Mutating a nanobody against Helicobacter ribosomal RNA small subunit methyltransferase D

Target sequence: MPTPLFKILGGSLKGLSLHLPPKTTTRPTKAIIKQSVFNVLGTSIQNSSFIEVFGGSASMGLEALSLGAHQALFFEKDPLVFKVLQQNIQLCQARLQSLRAQSYLGDAFQLLPTHLAHLELQGLLILYLDPPFKPNLYPLCWELLEKLDLTRALEHGVLIILEHQSSEHMGTNPPSFSIIKQRKFGKTSLSYYIFKGK

Starting nanobody, numbered sequentially rather than by an antibody scheme: EVQLVESGGGLVQAGGSLRLSCAASGFTSPPNLVTWYRQAPGKEREWVAAIDSVGDTTYADSVKGRFTISRDNSKNTVYLQMNSLKPEDTAVYYCNVRSFDSNENLQHYWGQGTQVTVSS

Co-folded model of the target and the binder:
Amino acid sequence: MPTPLFKILGGSLKGLSLHLPPKTTTRPTKAIIKQSVFNVLGTSIQNSSFIEVFGGSASMGLEALSLGAHQALFFEKDPLVFKVLQQNIQLCQARLQSLRAQSYLGDAFQLLPTHLAHLELQGLLILYLDPPFKPNLYPLCWELLEKLDLTRALEHGVLIILEHQSSEHMGTNPPSFSIIKQRKFGKTSLSYYIFKGK
Amino acid sequence: EVQLVESGGGLVQAGGSLRLSCAASGFTSPPNLVTWYRQAPGKEREWVAAIDSVGDTTYADSVKGRFTISRDNSKNTVYLQMNSLKPEDTAVYYCNVRSFDSNENLQHYWGQGTQVTVSS
């Protein structure tokens, strides 16, 4: 069977075709969500650090790099999905060799705190979370976010973007975060949170 | 045009008080996050306090209990009440805003700063 494809929508890699993992079926909503995210970010994407916490196909982080993000990090625990993620990074790097993309095979809940602590920051820090459709993961996402050392990034700004089912309530976000925008795209919603310090 | 104007700095004796103001203009709604930073000579800029659009606040440990951040949305102004000032509070204090502009793009603004000097 042919592997499903998607495209980089804008920036220096515009039009590059990349691969979706097997059994991925949702494309039109993904493109609209991606367009909305990067429209909201506008010029704030320039020189940013973009962390795709649940890496998947790397669609969001690679788009960020194409639009001028300084670097992107990706975490993926499924080895088969991770191979597709790495292939997509390699396709982008073949076209733009200076592209700063790093991917890690493993559980983001275990790996992200250490990798973030050592990351060199210079612009907006963006954490994009699209966890699997298991609602019990949202409290764990908040636990992860609370244990990250985000205070050193506060001067640059820290933005959390959570992609979630529209029918799910995320619960009360911890005091360290403020919701600043929410957008609904049918069954999928985006919630934007800003870190304000502990 | 967005403008941030800090005021209220000055010279004060240790144990004294000052109230800093950050007047914001050109925003269509209350800023999503307003943060005070300070920078002493030869040191890195450090976070002091933040307030969001609904009035929830956070503070650095070094100022907790002495400083209070507040907002008056009718005046588009955020205040930093600084009590029990110490010489180590001497710094330039900066107002920082993160907010959506009229095109719903996330923007980041800095003020010019206001000097606070605490003498012993």

All structures and outcomes here are computed predictions, and none has been confirmed by experiment.

What happens when the nanobody receives p.Leu33Tyr and p.Tyr59Trp? Leu33, in CDR1, packs against the target's Ile194 and Lys196, while Tyr59, in CDR2, grazes the target's Lys198.

Result: Predicted binding is greatly reduced, and no reliable complex emerges. Both side chains grow, so crowding is possible, but neither can be singled out.

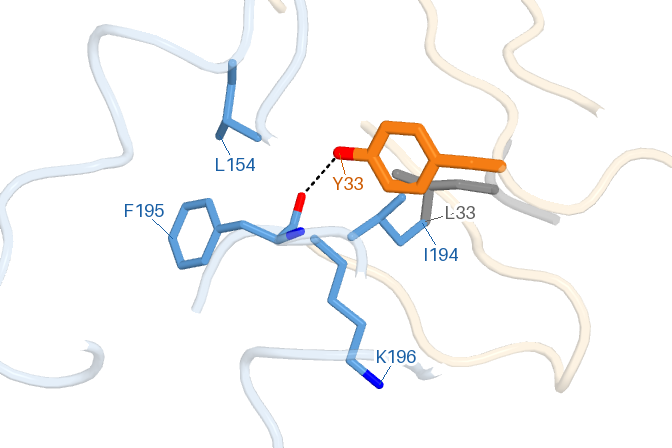
The p.Leu33Tyr site near target Ile194 and Lys196, with the old side chain gray, the new one orange and target residues blue. Throughout, dashed lines are the polar contacts of just the one model drawn; the text counts only contacts that most of the models share.

How do p.Ala50Tyr and p.Asp56Tyr fare in CDR2? Ala50 rests against target Lys196, which Asp56 only brushes.

Result: The mutant is a far poorer predicted binder, with no dependable placement. A ring may not fit where alanine sat, and a negative charge near the lysine is also lost.

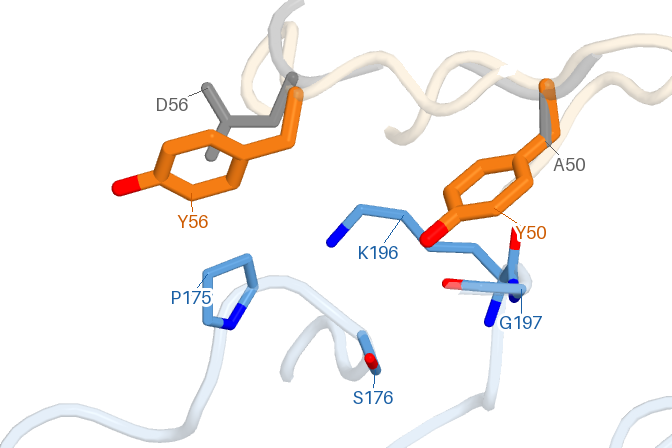
Mutations p.Ala50Tyr and p.Asp56Tyr near target Lys196 and Gly197, overlaid on the earlier pose.

What about p.Leu33Lys with p.Asp56Lys? Both original residues contact target Lys196, and Leu33 also meets target Ile194.

Result: This pair is far inferior by the score, and its docking is uncertain. Two new positive charges beside a target lysine plausibly cause repulsion.

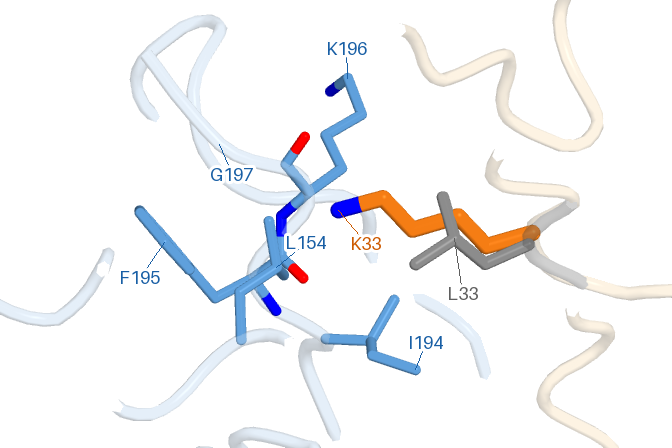
The p.Leu33Lys site near target Ile194 and Lys196, overlaid on the earlier pose.

What follows from p.Thr58Ser and p.Leu106Pro? Thr58, in CDR2, hydrogen-bonds to the backbone of target Lys196 and packs along Lys196 to Lys198. Leu106, in CDR3, makes backbone hydrogen bonds to target Val40 and Ser44 and leans on Leu159.

Result: Predicted binding falls sharply, leaving no trustworthy pose. Proline has no backbone NH to donate and serine lacks threonine's methyl group, and either loss could matter.

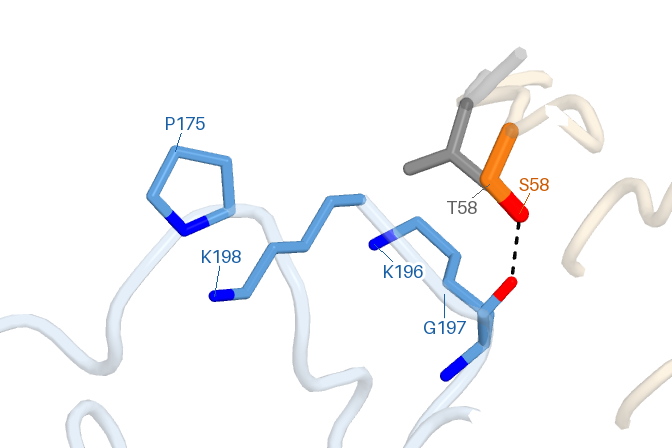
The p.Thr58Ser site beside target Lys196, Gly197 and Lys198.

How does p.Thr58Trp combine with p.Asn105Tyr? Thr58 bonds to the target's Lys196 backbone, and Asn105, in CDR3, skims target Asn39, Val40 and Gly42.

Result: The mutant is a much poorer predicted binder and cannot be placed reliably. Tryptophan removes the threonine hydroxyl and may be too large, although the tyrosine could contribute.

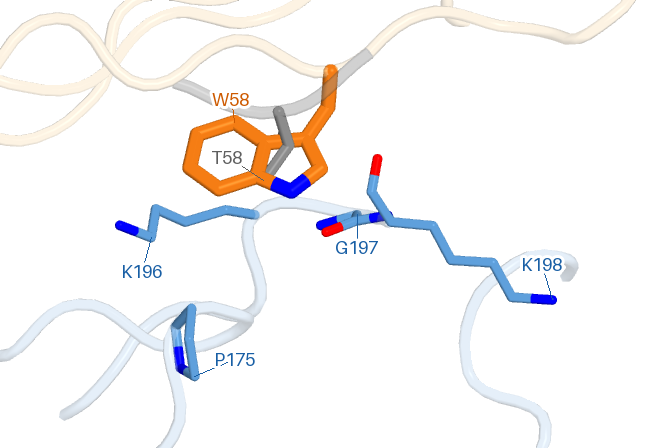
The p.Thr58Trp site beside target Lys196, Gly197 and Lys198.

What if p.Asn105Tyr accompanies p.Asp52Trp? Asn105 contacts the target only lightly, whereas Asp52, in CDR2, hydrogen-bonds to target Ser178 and forms a salt bridge with Lys196.

Result: Predicted binding is heavily reduced, with no convincing complex. Losing aspartate's polar pairings is a likely cost, but the shared tyrosine remains a suspect.

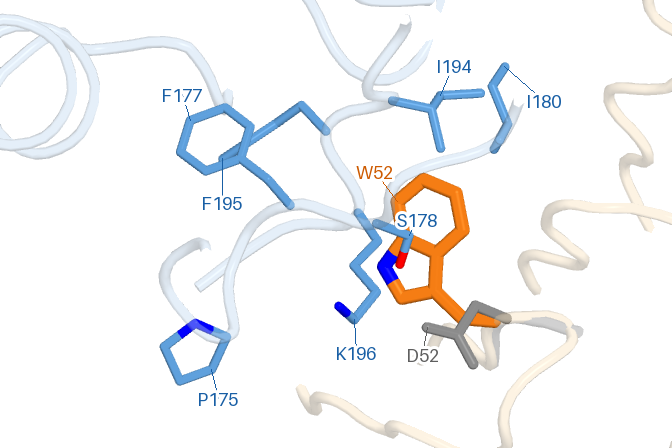
The p.Asp52Trp site near target Ser178 and Lys196, overlaid on the earlier pose.

What do p.Phe100Tyr and p.Asn105Leu do in CDR3? Phe100 packs against target Val40, Ile180 and Lys181, and Asn105 lies loosely by target Asn39, Val40 and Gly42.

Result: By the score the mutant is far inferior, and its pose is unresolved. A hydroxyl may be unwelcome against Val40 and Ile180, though the leucine's effect is not separated.

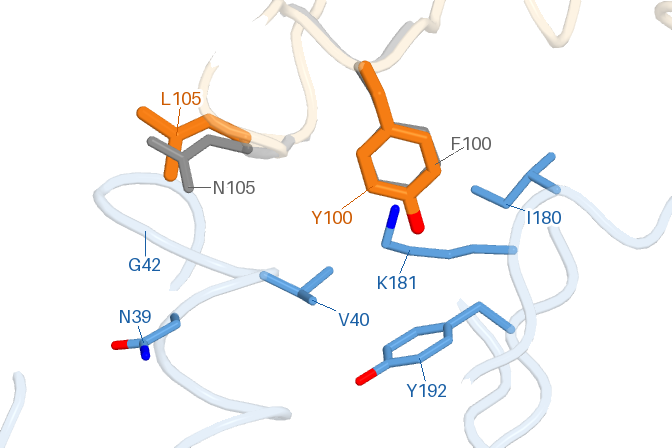
Mutations p.Phe100Tyr and p.Asn105Leu near target Val40, Gly42, Ile180 and Lys181.

What is the effect of p.Arg98Leu with p.Phe100Arg? In CDR3, Arg98 hydrogen-bonds to the backbone of target His156 and packs on Ile194, while Phe100 covers target Val40, Ile180 and Lys181.

Result: A much poorer predicted binder results, without a credible pose. Arginine at 100 probably suits neither the greasy patch nor the neighboring lysine.

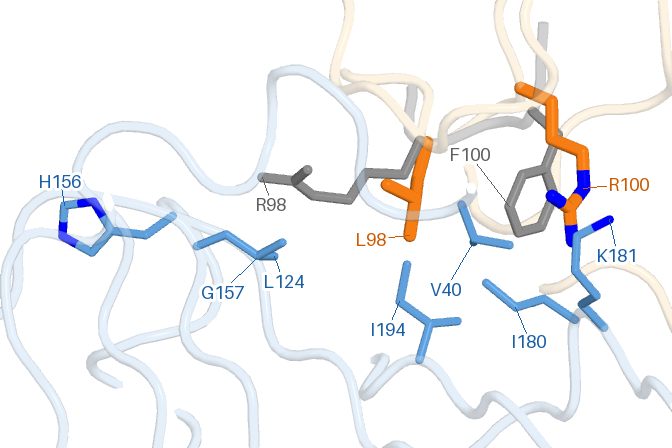
Mutations p.Arg98Leu and p.Phe100Arg near target His156, Ile180, Lys181 and Ile194, overlaid on the earlier pose.

How about p.Phe100Asp and p.Leu106Ile? Both original residues meet target Val40, Phe100 by packing and Leu106 through its backbone.

Result: Predicted binding drops steeply, and no firm docking is found. Aspartate would put charge against nonpolar surface, and isoleucine's branch near the backbone might disturb the hydrogen bonds.

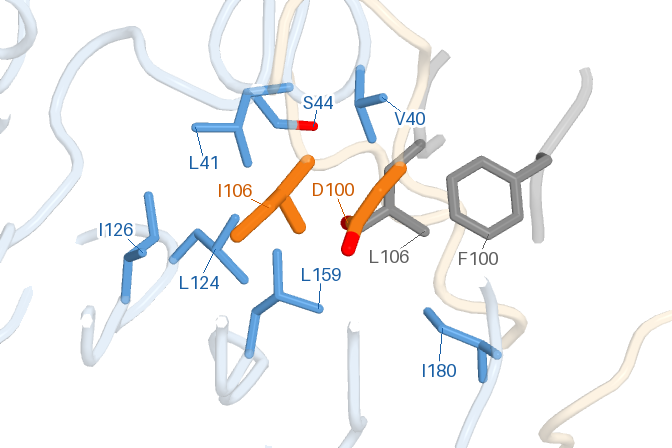
Mutations p.Phe100Asp and p.Leu106Ile near target Val40, Leu159 and Ile180, overlaid on the earlier pose.

What comes of p.Asp56Tyr with p.Thr58Val? Asp56 grazes target Lys196, and Thr58 bonds to that residue's backbone.

Result: The mutant is far inferior by the score, with no reliable pose. Valine keeps threonine's shape without its hydroxyl, but p.Asp56Tyr also appeared in an earlier large loss, so the cause is ambiguous.

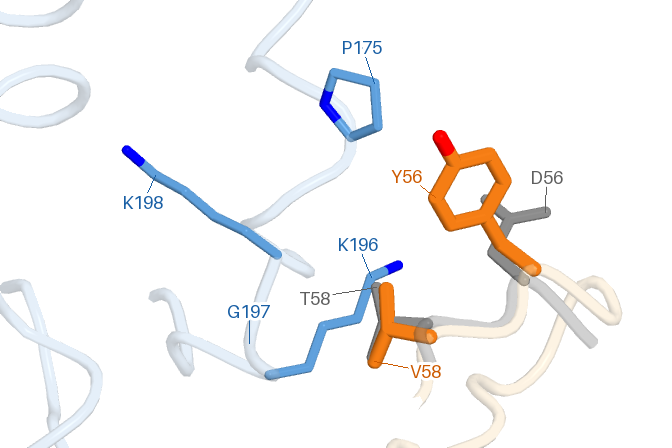
Mutations p.Asp56Tyr and p.Thr58Val near target Lys196, Gly197 and Lys198.

What do p.Asn105Arg and p.His108Gln bring to CDR3? Asn105 skims target Asn39, Val40 and Gly42, and His108 brushes target Glu155.

Result: Predicted binding is improved, and this becomes the best design so far, carrying both mutations forward. Arg105 lightly touches target Asn39 and Val40, Gln108 grazes target His156, and the nanobody's Trp110 loses its packing on Glu155. These contacts do not explain the gain.

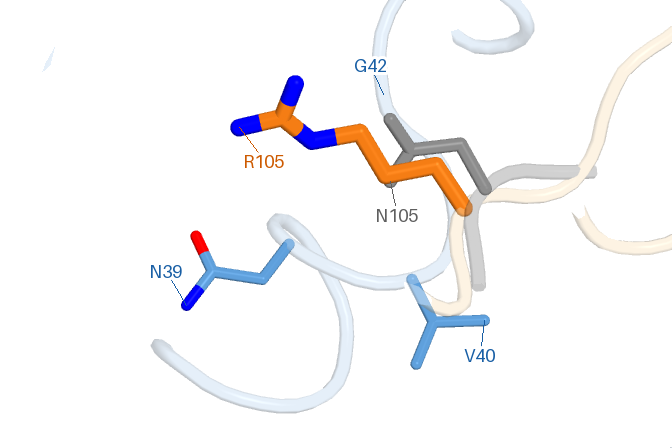
The p.Asn105Arg site near target Asn39, Val40 and Gly42.

How does that design respond to p.Leu33Val and p.Thr58Ile? Leu33 spans target Ile194 and Lys196, and Thr58 bonds to the Lys196 backbone.

Result: It becomes a poorer predicted binder, so neither mutation is kept. Val33 packs only on Ile194. Ile58 adds packing on target Ser176 but cannot make the hydrogen bond. The nanobody's Trp47 now bonds to the Lys196 backbone and packs on Lys198, apparently without making up for the losses.

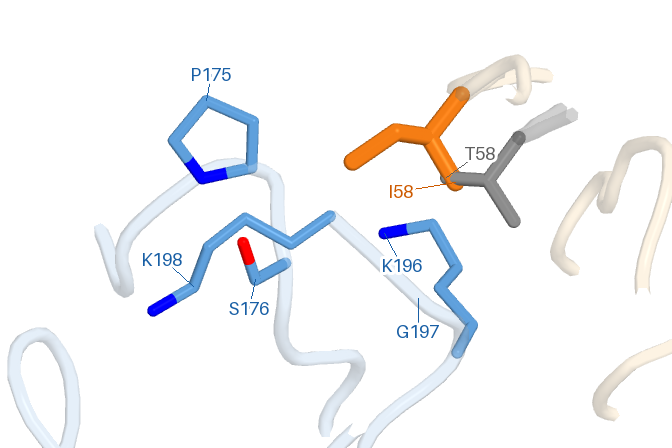
The p.Thr58Ile site near target Ser176, Lys196, Gly197 and Lys198.

What happens in CDR1 with p.Asn32Asp and p.Leu33Phe? Asn32 packs on target Ile180, and Leu33 on target Ile194 and Lys196.

Result: Predicted binding is essentially unchanged, and the best design so far stands. Phe33 keeps both of leucine's partners, Asp32 has no steady contact, and the nanobody's Thr58 leaves target Lys198. Position 33 seems able to hold a nonpolar ring, so size alone probably does not explain the first mutant.

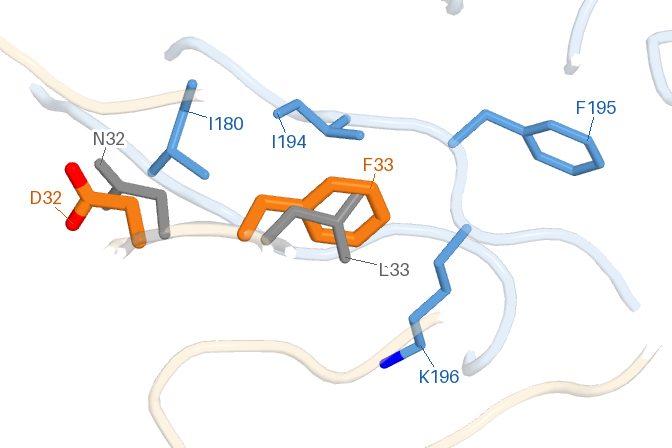
Mutations p.Asn32Asp and p.Leu33Phe near target Ile180, Ile194 and Lys196.

How do p.Asn32Ala and p.Gln107Val compare? Asn32 rests on target Ile180, and Gln107, in CDR3, brushes target Thr43.

Result: The mutant is superior by the score, and both mutations join the best design so far. Ala32 still packs on Ile180, Val107 grazes target Ser44, and the nanobody's Asp52 gains packing on target Lys196. A methyl group may suit isoleucine better than an amide does, although the credit cannot be divided.

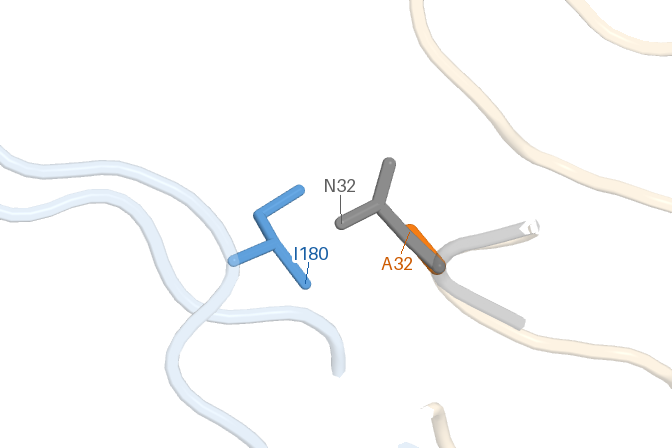
The p.Asn32Ala site beside target Ile180.

What do p.Thr58Ser and p.Phe100Arg do in this background? Thr58 bonds to target Lys196 and packs on it and Gly197, while Phe100 lies on target Ile180 and Lys181.

Result: Predicted binding is greatly reduced, and no dependable complex forms. Each mutation appeared in an earlier large loss, so either or both may be responsible.

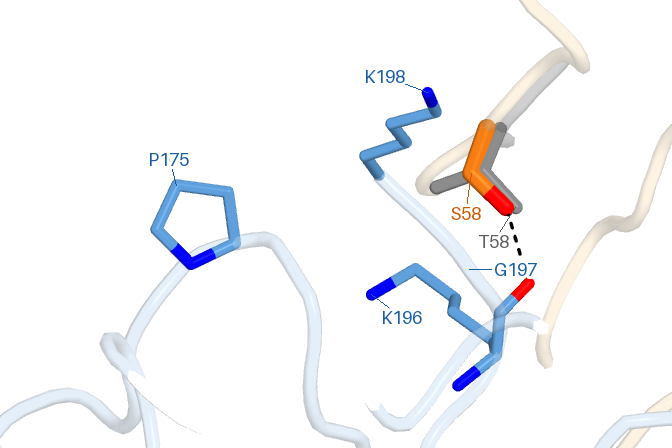
The p.Thr58Ser site near target Pro175, Lys196 and Gly197.

What follows from p.Arg98Phe with p.Asn103Asp? Arg98 bonds to the target's His156 backbone and packs on Ile194, whereas Asn103, also in CDR3, has no steady partner.

Result: This is a better predicted binder and takes over as the best design so far. Phe98 gives up the hydrogen bond and packs on target Gly157 and Ile194, while Asp103 stays free of steady contacts. The nanobody's Tyr37 and Gln108 gain bonds to the target's Glu155 backbone, and Ala50 replaces Asp52 in packing on Lys196. A ring probably suits this nonpolar spot, though aspartate's charge could also help.

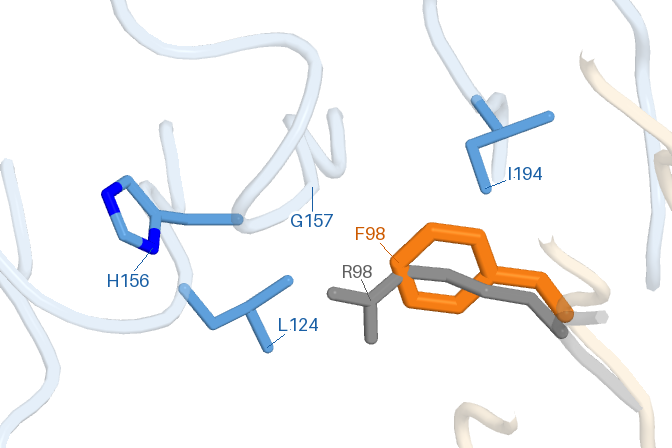
The p.Arg98Phe site near target Leu124, His156, Gly157 and Ile194.

What about p.Leu33Ser and p.Leu106Phe? Leu33 packs on target Ile194 and Lys196, and the Leu106 backbone bonds to target Val40 and Ser44.

Result: Predicted binding is reduced, and the pair is dropped. Phe106 keeps both bonds and adds packing on target Val40, Leu124, Leu159, Ile180 and Ile194, but Ser33 just grazes Ile194. The loss at 33 may outweigh the new packing, or the ring may crowd its site.

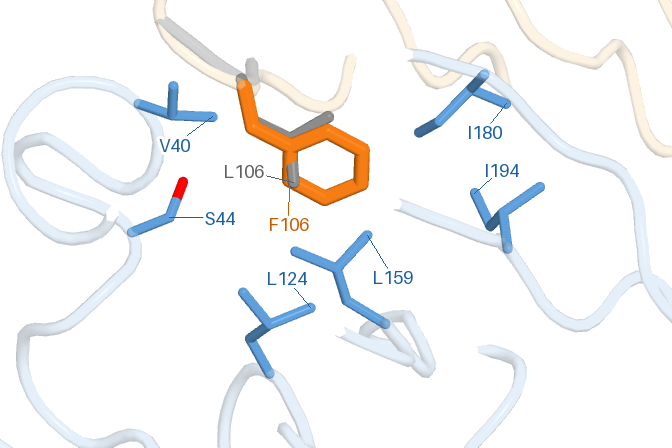
The p.Leu106Phe site among target Val40, Ser44, Leu124, Leu159, Ile180 and Ile194.

How do p.Thr57Ser and p.Arg105Phe perform? Thr57, in CDR2, brushes target Lys196, and Arg105 now packs on target Gly42.

Result: The mutant is inferior by the score and is set aside. Ser57 has no steady contact, and Phe105 only skims target Asn39 and Val40. Despite some new contacts elsewhere, the nanobody loses Glu104's salt bridge to target Lys181 and the bonds from Tyr37 and Gln108 to the Glu155 backbone, which may account for the decline.

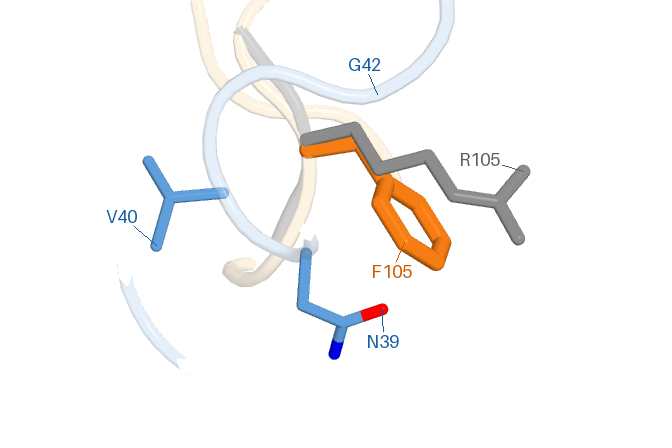
The p.Arg105Phe site near target Asn39, Val40 and Gly42.

The overall best design carries p.Asn32Ala, p.Arg98Phe, p.Asn103Asp, p.Asn105Arg, p.Gln107Val and p.His108Gln. It is a far better predicted binder than the starting nanobody, and its interface is modelled with confidence.

Final sequence: EVQLVESGGGLVQAGGSLRLSCAASGFTSPPALVTWYRQAPGKEREWVAAIDSVGDTTYADSVKGRFTISRDNSKNTVYLQMNSLKPEDTAVYYCNVFSFDSDERLVQYWGQGTQVTVSS

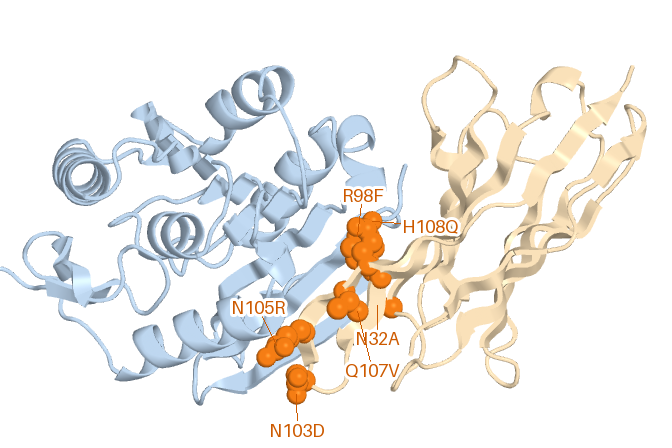
The final complex, with the target pale blue, the nanobody pale orange and the side chains that differ from the start as orange spheres.

What does this target want from a binder? The predictions favor nonpolar side chains over its Ile180 and Ile194: alanine at nanobody position 32, leucine or perhaps phenylalanine at 33, and phenylalanine at 98 and 100. Around that patch they favor polar anchors, with Asp52 bonding to target Ser178, Thr58 to the Lys196 backbone, Glu104 pairing with Lys181, and Tyr37 and Gln108 bonding to the Glu155 backbone. The Leu106 backbone holds target Val40 and Ser44, Arg105 rests on Gly42, and framework Trp47 and Trp110 add packing.

The predictions argue against shrinking residue 33, placing lysines or bulky CDR2 rings beside target Lys196, replacing Thr58, Phe100 or Leu106, and putting rings or leucine at 105. Every mutation came as part of a pair, so these preferences for single positions remain inferences.